The surface this minibinder covers on its target, a DUF6881 domain-containing protein from Bacillota, is made mostly of loops, with a few strand residues among them. It mixes aromatic and other nonpolar side chains with acidic ones.

Target sequence: MERNIEYIQLFMEYESDDMPMVYFYEVDVNDDRFALRAIEIFVDRTVKFYNDLYCDVVEVCPIPTVDELNEKVWGEGFYATIISKGKFDEIWNTGIYNESLTAT

Starting binder, 92 residues: MSKREKHKEAYRQYRKDLEELVEKEPEEVEVILSDSDDPEEIRDFFEGLLNWMILGLRFEDGKYLAKVVNNKEKVYDVTVDAEKLKVIAILL

Here is the predicted structure of the unmutated complex.
């Protein structure tokens, strides 16, 4: 039995105080690319964590590939990159994100 | 069926219904956007229906209710009733 998990960092660059600036997704590639976990980083660097994706405002659709996201399938303001599990877990466990809020 | 599996099935059905709606080129679509009558804004909304980032999806009373961000970074409350060929989108 093989499980294929991708970890994606997604920047959403637009002017809104009430939407995240950065998303992180733990993606189950072999289960239609549905997310297992998600992290949202806001402009004030507040971090929100999601592992129950059913009931509230959390990304619930399949997550496109990094190539699809960078080809702007979700829009011009989205920029994506592959990250390691270690990086995802570090942010998940600490609640600290000190890197850039923008892809540039 | 778990909550996650129910959600996945709801999403698959929502996607199927939306694709069928777009393919039928419905005449009974109700769209409530901003104050603009701009045809480009309306076209961008419909072009984006398949590519929206869905922030939440639930099924109530025979209809899908979703909160979505379109490719223009606008957030909508969206109701889809593919059986009646009806989309109601309210800009938040």
């Amino acid at each position: 039995m093989e499980r294929n998990i991708e970890y994606i960092q997604l920047f959403m660059e637009y002017e809104s105080d009430d939407m995240p600036m950065v998303y992180f997704y733990e993606v189950d590639v072999n289960d239609d690319r549905f997310a297992l976990r998600a992290i949202e980083i806001f402009v004030d660097r507040t971090v929100k964590f999601y592992n129950d994706l059913y009931c509230d405002v959390v990304e619930v659709c399949p997550i496109p590939t990094v190539d699809e996201l960078n080809e702007k399938v979700w829009g011009e303001g989205f920029y994506a990159t592959i990250i390691s599990k270690g990086k995802f877990d570090e942010i998940w466990n600490t609640g600290i994100y000190n890197e850039s809020l923008t892809a540039t | 069926m778990s909550k996650r599996e129910k959600h996945k099935e709801a999403y698959r059905q929502y996607r199927k219904d939306l694709e069928e709606l777009v393919e039928k080129e419905p005449e009974e679509v109700e769209v409530i956007l901003s104050d603009s009558d701009d045809p480009e804004e309306i076209r961008d909304f419909f072009e984006g229906l398949l590519n929206w980032m869905i922030l939440g999806l639930r099924f109530e009373d025979g209809k899908y209710l979703a909160k979505v961000v379109n490719n223009k970074e606008k957030v909508y409350d969206v109701t889809v009733d593919a059986e009646k060929l009806k989309v109601i989108a309210i800009l938040l």

Every structure and outcome here is computed by a model, and nothing is measured in a lab. Each variant is made from, and compared with, the best design so far, called the current lead.

What happens with His7Asn, in the binder's first helix?

Result: Predicted binding is reduced. His7 rests against target Tyr54 and hydrogen-bonds to the backbone of target Val60. With asparagine, the model finds no reliable placement for the binder. In this design, the smaller amide may be unable to stand in for the ring.

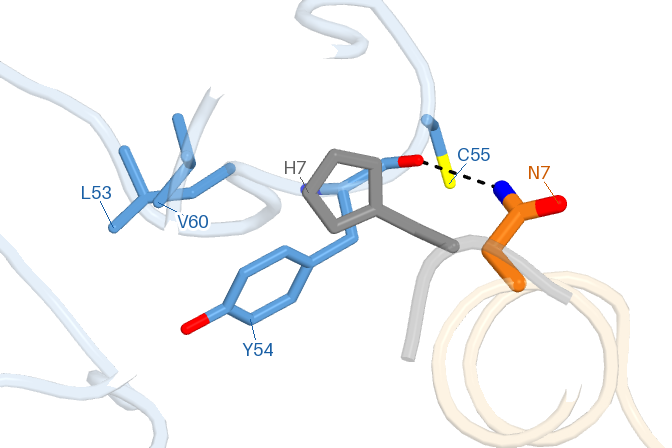
His7Asn, with the old side chain gray, the new one orange, and target Leu53, Tyr54, Cys55 and Val60 blue. Only one of the repeated predictions is pictured each time, with dashes for its possible hydrogen bonds; the discussion ignores those that don't recur across predictions.

How does Met53Phe, in a binder loop, fare?

Result: The mutation is predicted to be damaging. Met53 lies against target Tyr23 and Trp74, whereas the variant has no dependable bound structure. Flexible methionine may fit these rings in a way that rigid phenylalanine cannot.

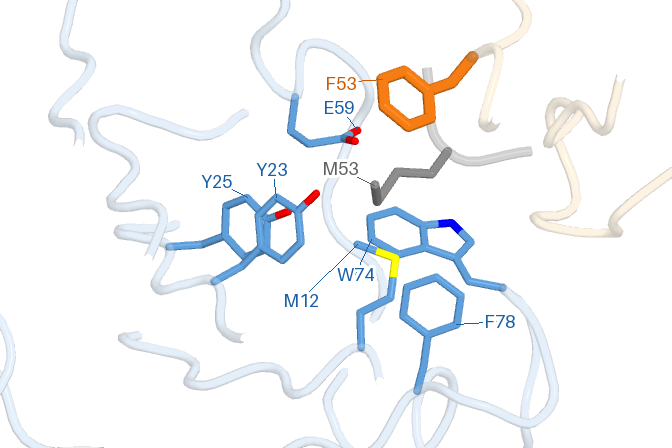
Met53Phe laid onto the earlier design's pose, near target Tyr23, Trp74 and Phe78.

What does Arg4Glu do in the first helix?

Result: Predicted affinity decreases. Arg4 hydrogen-bonds to the backbone of target Ala35 and touches target Leu36; with glutamate, the docking is uncertain. Glutamate cannot donate that bond, and its negative charge may be unwelcome on an acidic surface.

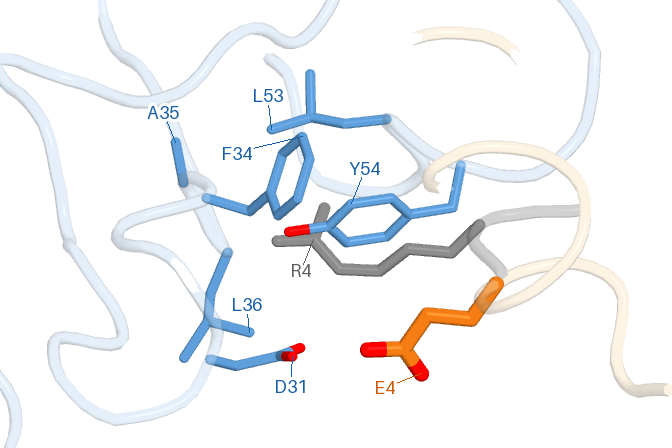
Arg4Glu beside target Asp31, Ala35 and Leu36.

What about a small nonpolar residue there, Arg4Val?

Result: This variant is less likely to bind, by the model. No trustworthy contacts replace those with target Ala35 and Leu36. Valine is short and its side chain forms no hydrogen bonds, either of which could matter.

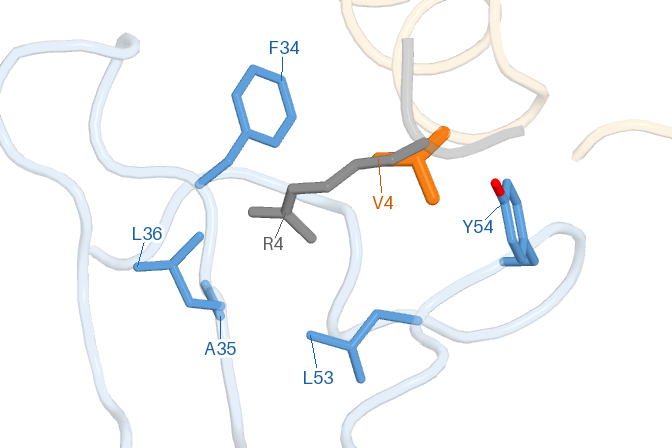
Arg4Val beside target Phe34, Ala35 and Leu36.

And a longer nonpolar one, Arg4Met?

Result: Predicted binding is reduced, and the binder's position is unresolved. Methionine keeps much of arginine's reach but cannot reproduce its bond to target Ala35, suggesting that length alone is not enough.

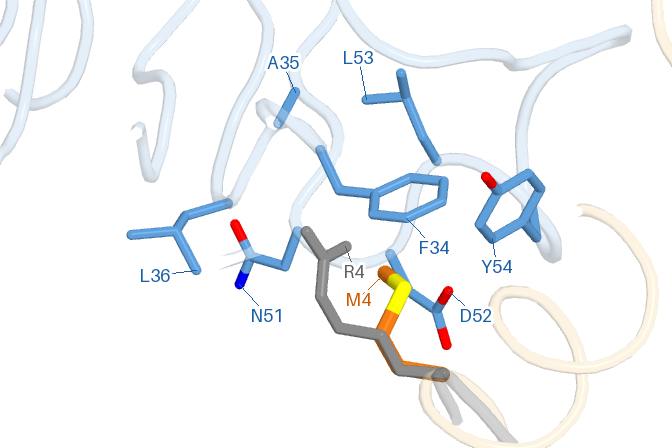
Arg4Met with target Ala35, Leu36 and Tyr54.

How does the neutral, polar Arg4Asn compare?

Result: It is predicted to be damaging, and no convincing complex emerges. Asparagine can donate hydrogen bonds, but it may be too short to reach the target backbone as arginine does.

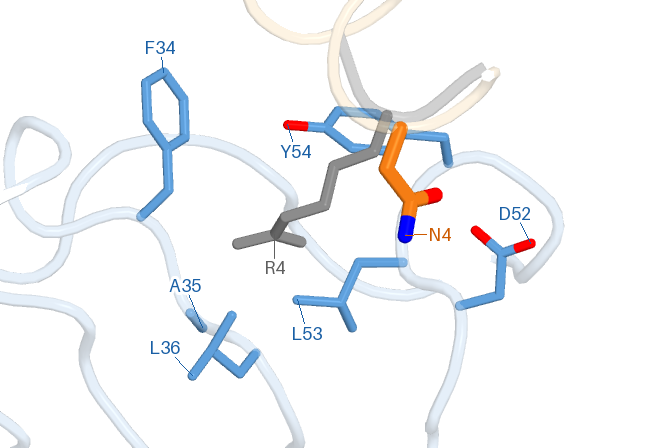
Arg4Asn with target Ala35, Leu36 and Asp52.

What follows from Leu55Lys, in the binder's second strand?

Result: Predicted affinity decreases. Leu55 only grazes target Met19, Val57, Val58 and Glu59, yet the lysine variant cannot be placed with confidence. Such light contacts explain little, though a charge may sit poorly in this largely nonpolar patch.

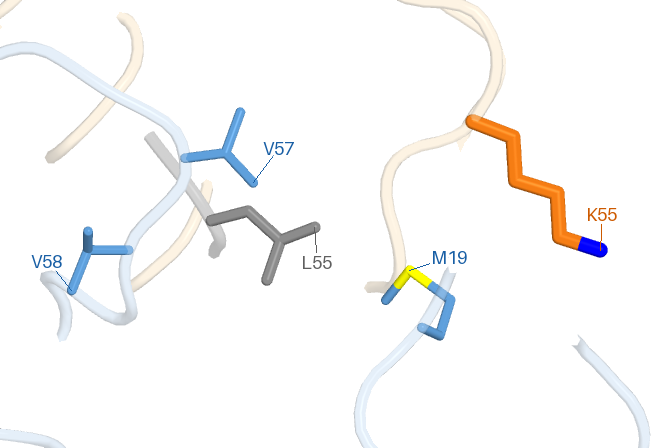
Leu55Lys laid onto the earlier design's pose, near target Met19, Val57 and Val58.

What is the effect of Tyr11Lys, in the first helix?

Result: The model makes this variant less likely to bind. Tyr11 nestles against target Phe34, Cys61 and Pro62, while lysine leaves the interface undefined. A slender, charged chain is probably a poor substitute for a broad ring against these nonpolar residues.

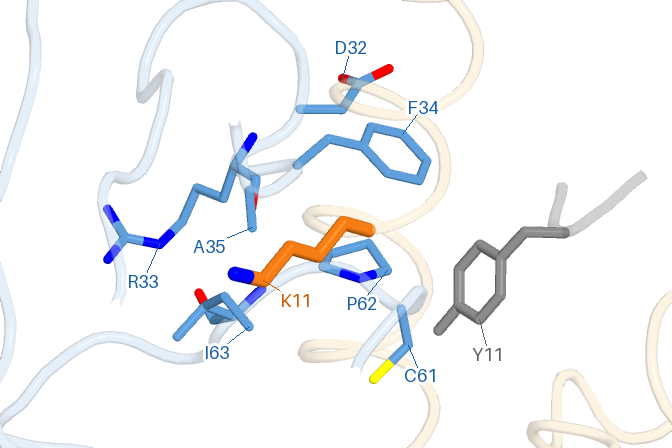
Tyr11Lys laid onto the earlier design's pose, near target Phe34, Cys61 and Pro62.

How does Lys3Ile, near the start of that helix, turn out?

Result: Predicted binding is reduced. Lys3 lies along target Tyr54, and the variant gives no reliable arrangement to compare. Branched isoleucine may suit the helix less well, or the lost positive charge may matter near the target's acidic residues.

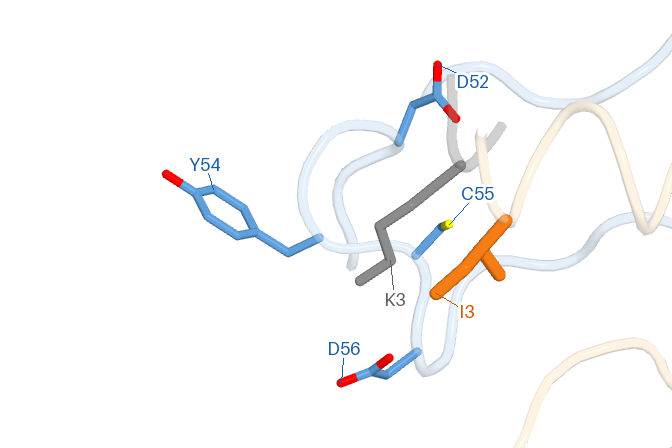
Lys3Ile beside target Asp52, Tyr54 and Asp56.

What does Leu57Glu do in the second strand?

Result: The mutation is predicted to be damaging. Leu57 has no lasting contact with the target, and the variant's docking is uncertain, so contacts do not explain the outcome. The starting design is still the current lead.

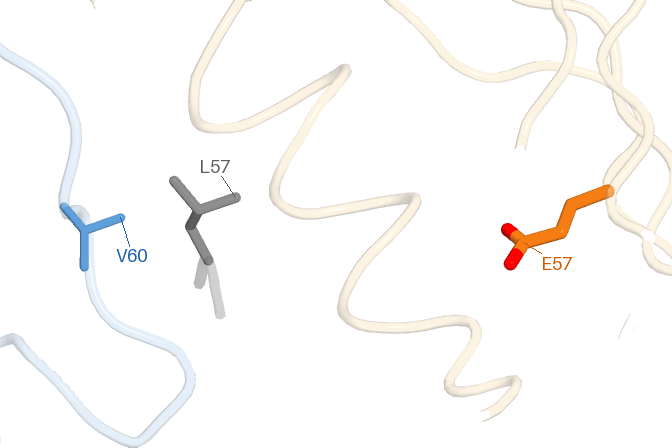
Leu57Glu laid onto the earlier design's pose, near target Val60.

What about an aromatic residue there, Leu57Phe?

Result: Predicted affinity increases, and this variant becomes the current lead. Phe57 settles against target Val60, where leucine had no steady partner, so the larger ring plausibly bridges a nonpolar gap. Elsewhere, the backbone of binder Asn51 gains a hydrogen bond to target Trp74, while binder Arg4 loses its packing against target Leu36.

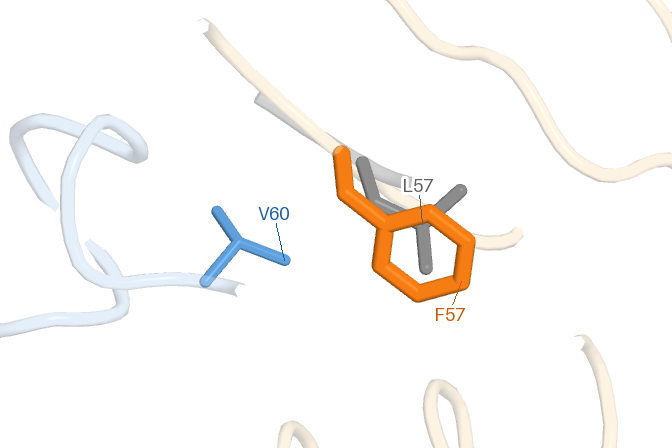
Leu57Phe beside target Val60.

With Phe57 carried forward, how does the loop mutation Met53Ile fare?

Result: Predicted binding is reduced. In the current lead, Met53 sits among target Tyr23, Trp74 and Phe78; with isoleucine, the model cannot settle on a complex. Since isoleucine and phenylalanine are both nonpolar, methionine's unbranched, flexible shape seems to be what counts.

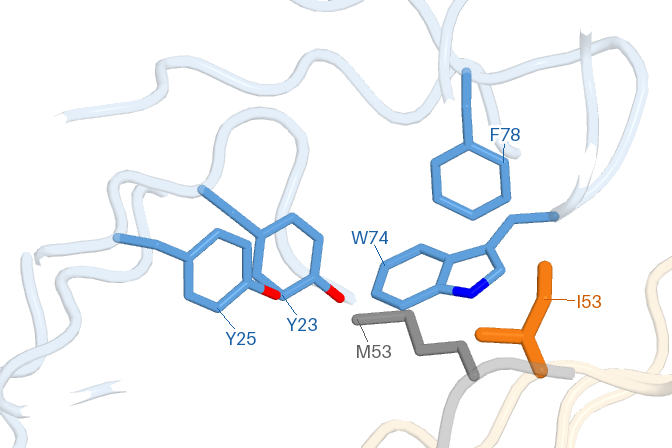
Met53Ile among target Tyr23, Tyr25, Trp74 and Phe78.

What happens with Arg4Lys in the first helix?

Result: Predicted affinity decreases sharply. Arg4 still bonds to the backbone of target Ala35 in the current lead, but the lysine variant has no credible placement. Positive charge alone appears insufficient. Together with the other replacements here, this points to arginine's reach and its flat, hydrogen-bonding guanidinium group.

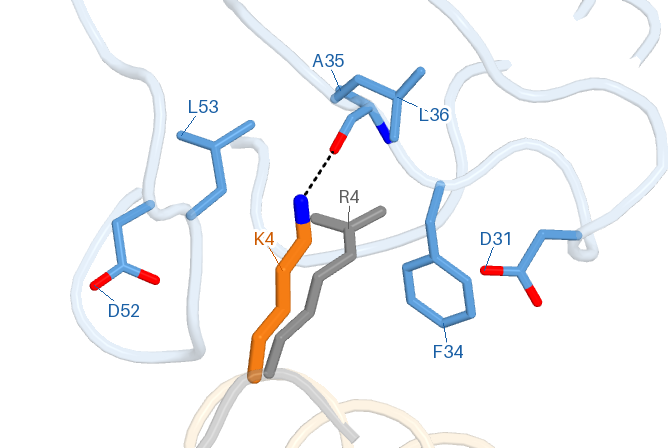
Arg4Lys with target Asp31, Ala35 and Asp52.

How does Tyr11Ile, farther along the helix, compare?

Result: It is predicted to be severely damaging. Tyrosine's packing against target Phe34, Cys61 and Pro62 gives way to an uncertain interface. Neither lysine nor nonpolar isoleucine substitutes, which suggests that this patch favors a broad aromatic face.

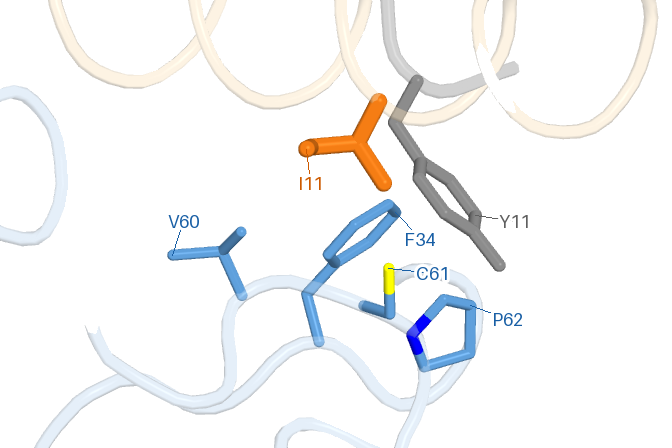
Tyr11Ile beside target Phe34, Cys61 and Pro62.

What does His7Asn do in the first helix when Phe57 is present?

Result: Predicted binding is greatly improved, making this the current lead. His7, which by now leans on target Val60, is replaced by an amide that hydrogen-bonds to the backbone of target Tyr54 and Cys55. Binder Arg4 also changes partners: it leaves target Ala35, bonds to the backbone of target Leu53, and rests against target Tyr54 and Cys55.

Both binder residues now engage the same target loop, which may account for the gain, since loops often leave backbone groups free for polar side chains. The same mutation is unfavorable in the starting design, which differs only at position 57, so its benefit depends on Leu57Phe. The contacts do not establish how the two positions are coupled.

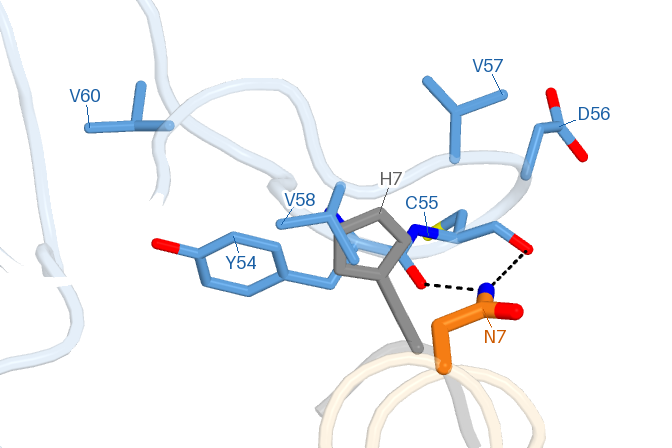
His7Asn with target Tyr54, Cys55 and Val60.

With Asn7 and Phe57 in place, what does Glu73Gly do in the fourth strand?

Result: Predicted affinity decreases, so Glu73 stays. Glutamate lies against target Tyr14, which glycine scarcely brushes. The backbone of binder Asn71 gains a hydrogen bond to that tyrosine, but this apparently does not offset the lost packing or the flexibility glycine brings to a strand.

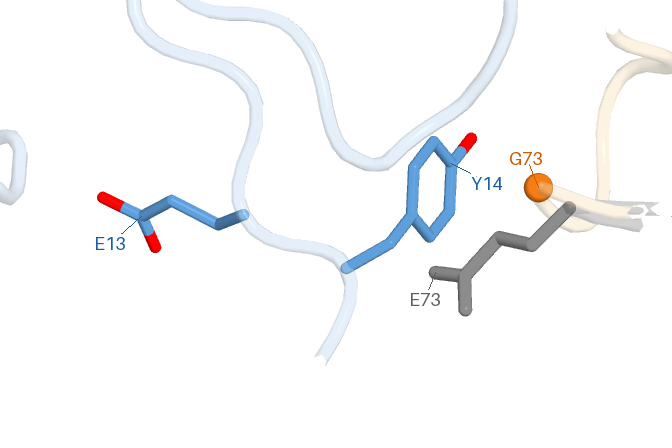
Glu73Gly beside target Glu13 and Tyr14.

Which design is best overall?

It carries Leu57Phe and His7Asn. By the model, it is far more likely to bind than the start, and its interface is predicted with confidence.

Final sequence: MSKREKNKEAYRQYRKDLEELVEKEPEEVEVILSDSDDPEEIRDFFEGLLNWMILGFRFEDGKYLAKVVNNKEKVYDVTVDAEKLKVIAILL

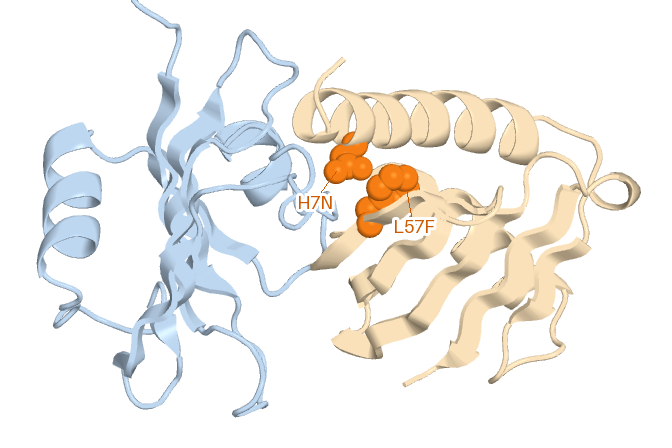
The whole final complex, with the target pale blue, the binder pale orange, and the side chains changed by His7Asn and Leu57Phe as orange spheres.

What does this target want from a binder?

The predictions favor a first helix that hydrogen-bonds to the target's loop backbone from Leu53 to Cys55, using arginine at binder position 4 and, provided Phe57 is present, asparagine at 7. Positive charges complement the nearby acids: binder Lys3, Arg4, Lys8 and Arg12 form salt bridges with the target aspartates at 31, 32, 52 and 56, although positions 8 and 12 are untested.

For packing, they favor tyrosine at binder position 11 against target Phe34, Cys61 and Pro62, and flexible methionine at 53 among target Tyr23, Trp74 and Phe78. The second strand does best with leucine at 55, against target Met19, and phenylalanine at 57, which in the final design touches target Val58 and pairs with it backbone to backbone. Binder position 73 appears to need a side chain that reaches target Tyr14.

The predictions disfavor lysine at binder position 55, glutamate at 57, isoleucine at 3 and glycine at 73. They also argue against replacing binder Arg4, Tyr11 or Met53, even with a residue of similar charge or nonpolar character.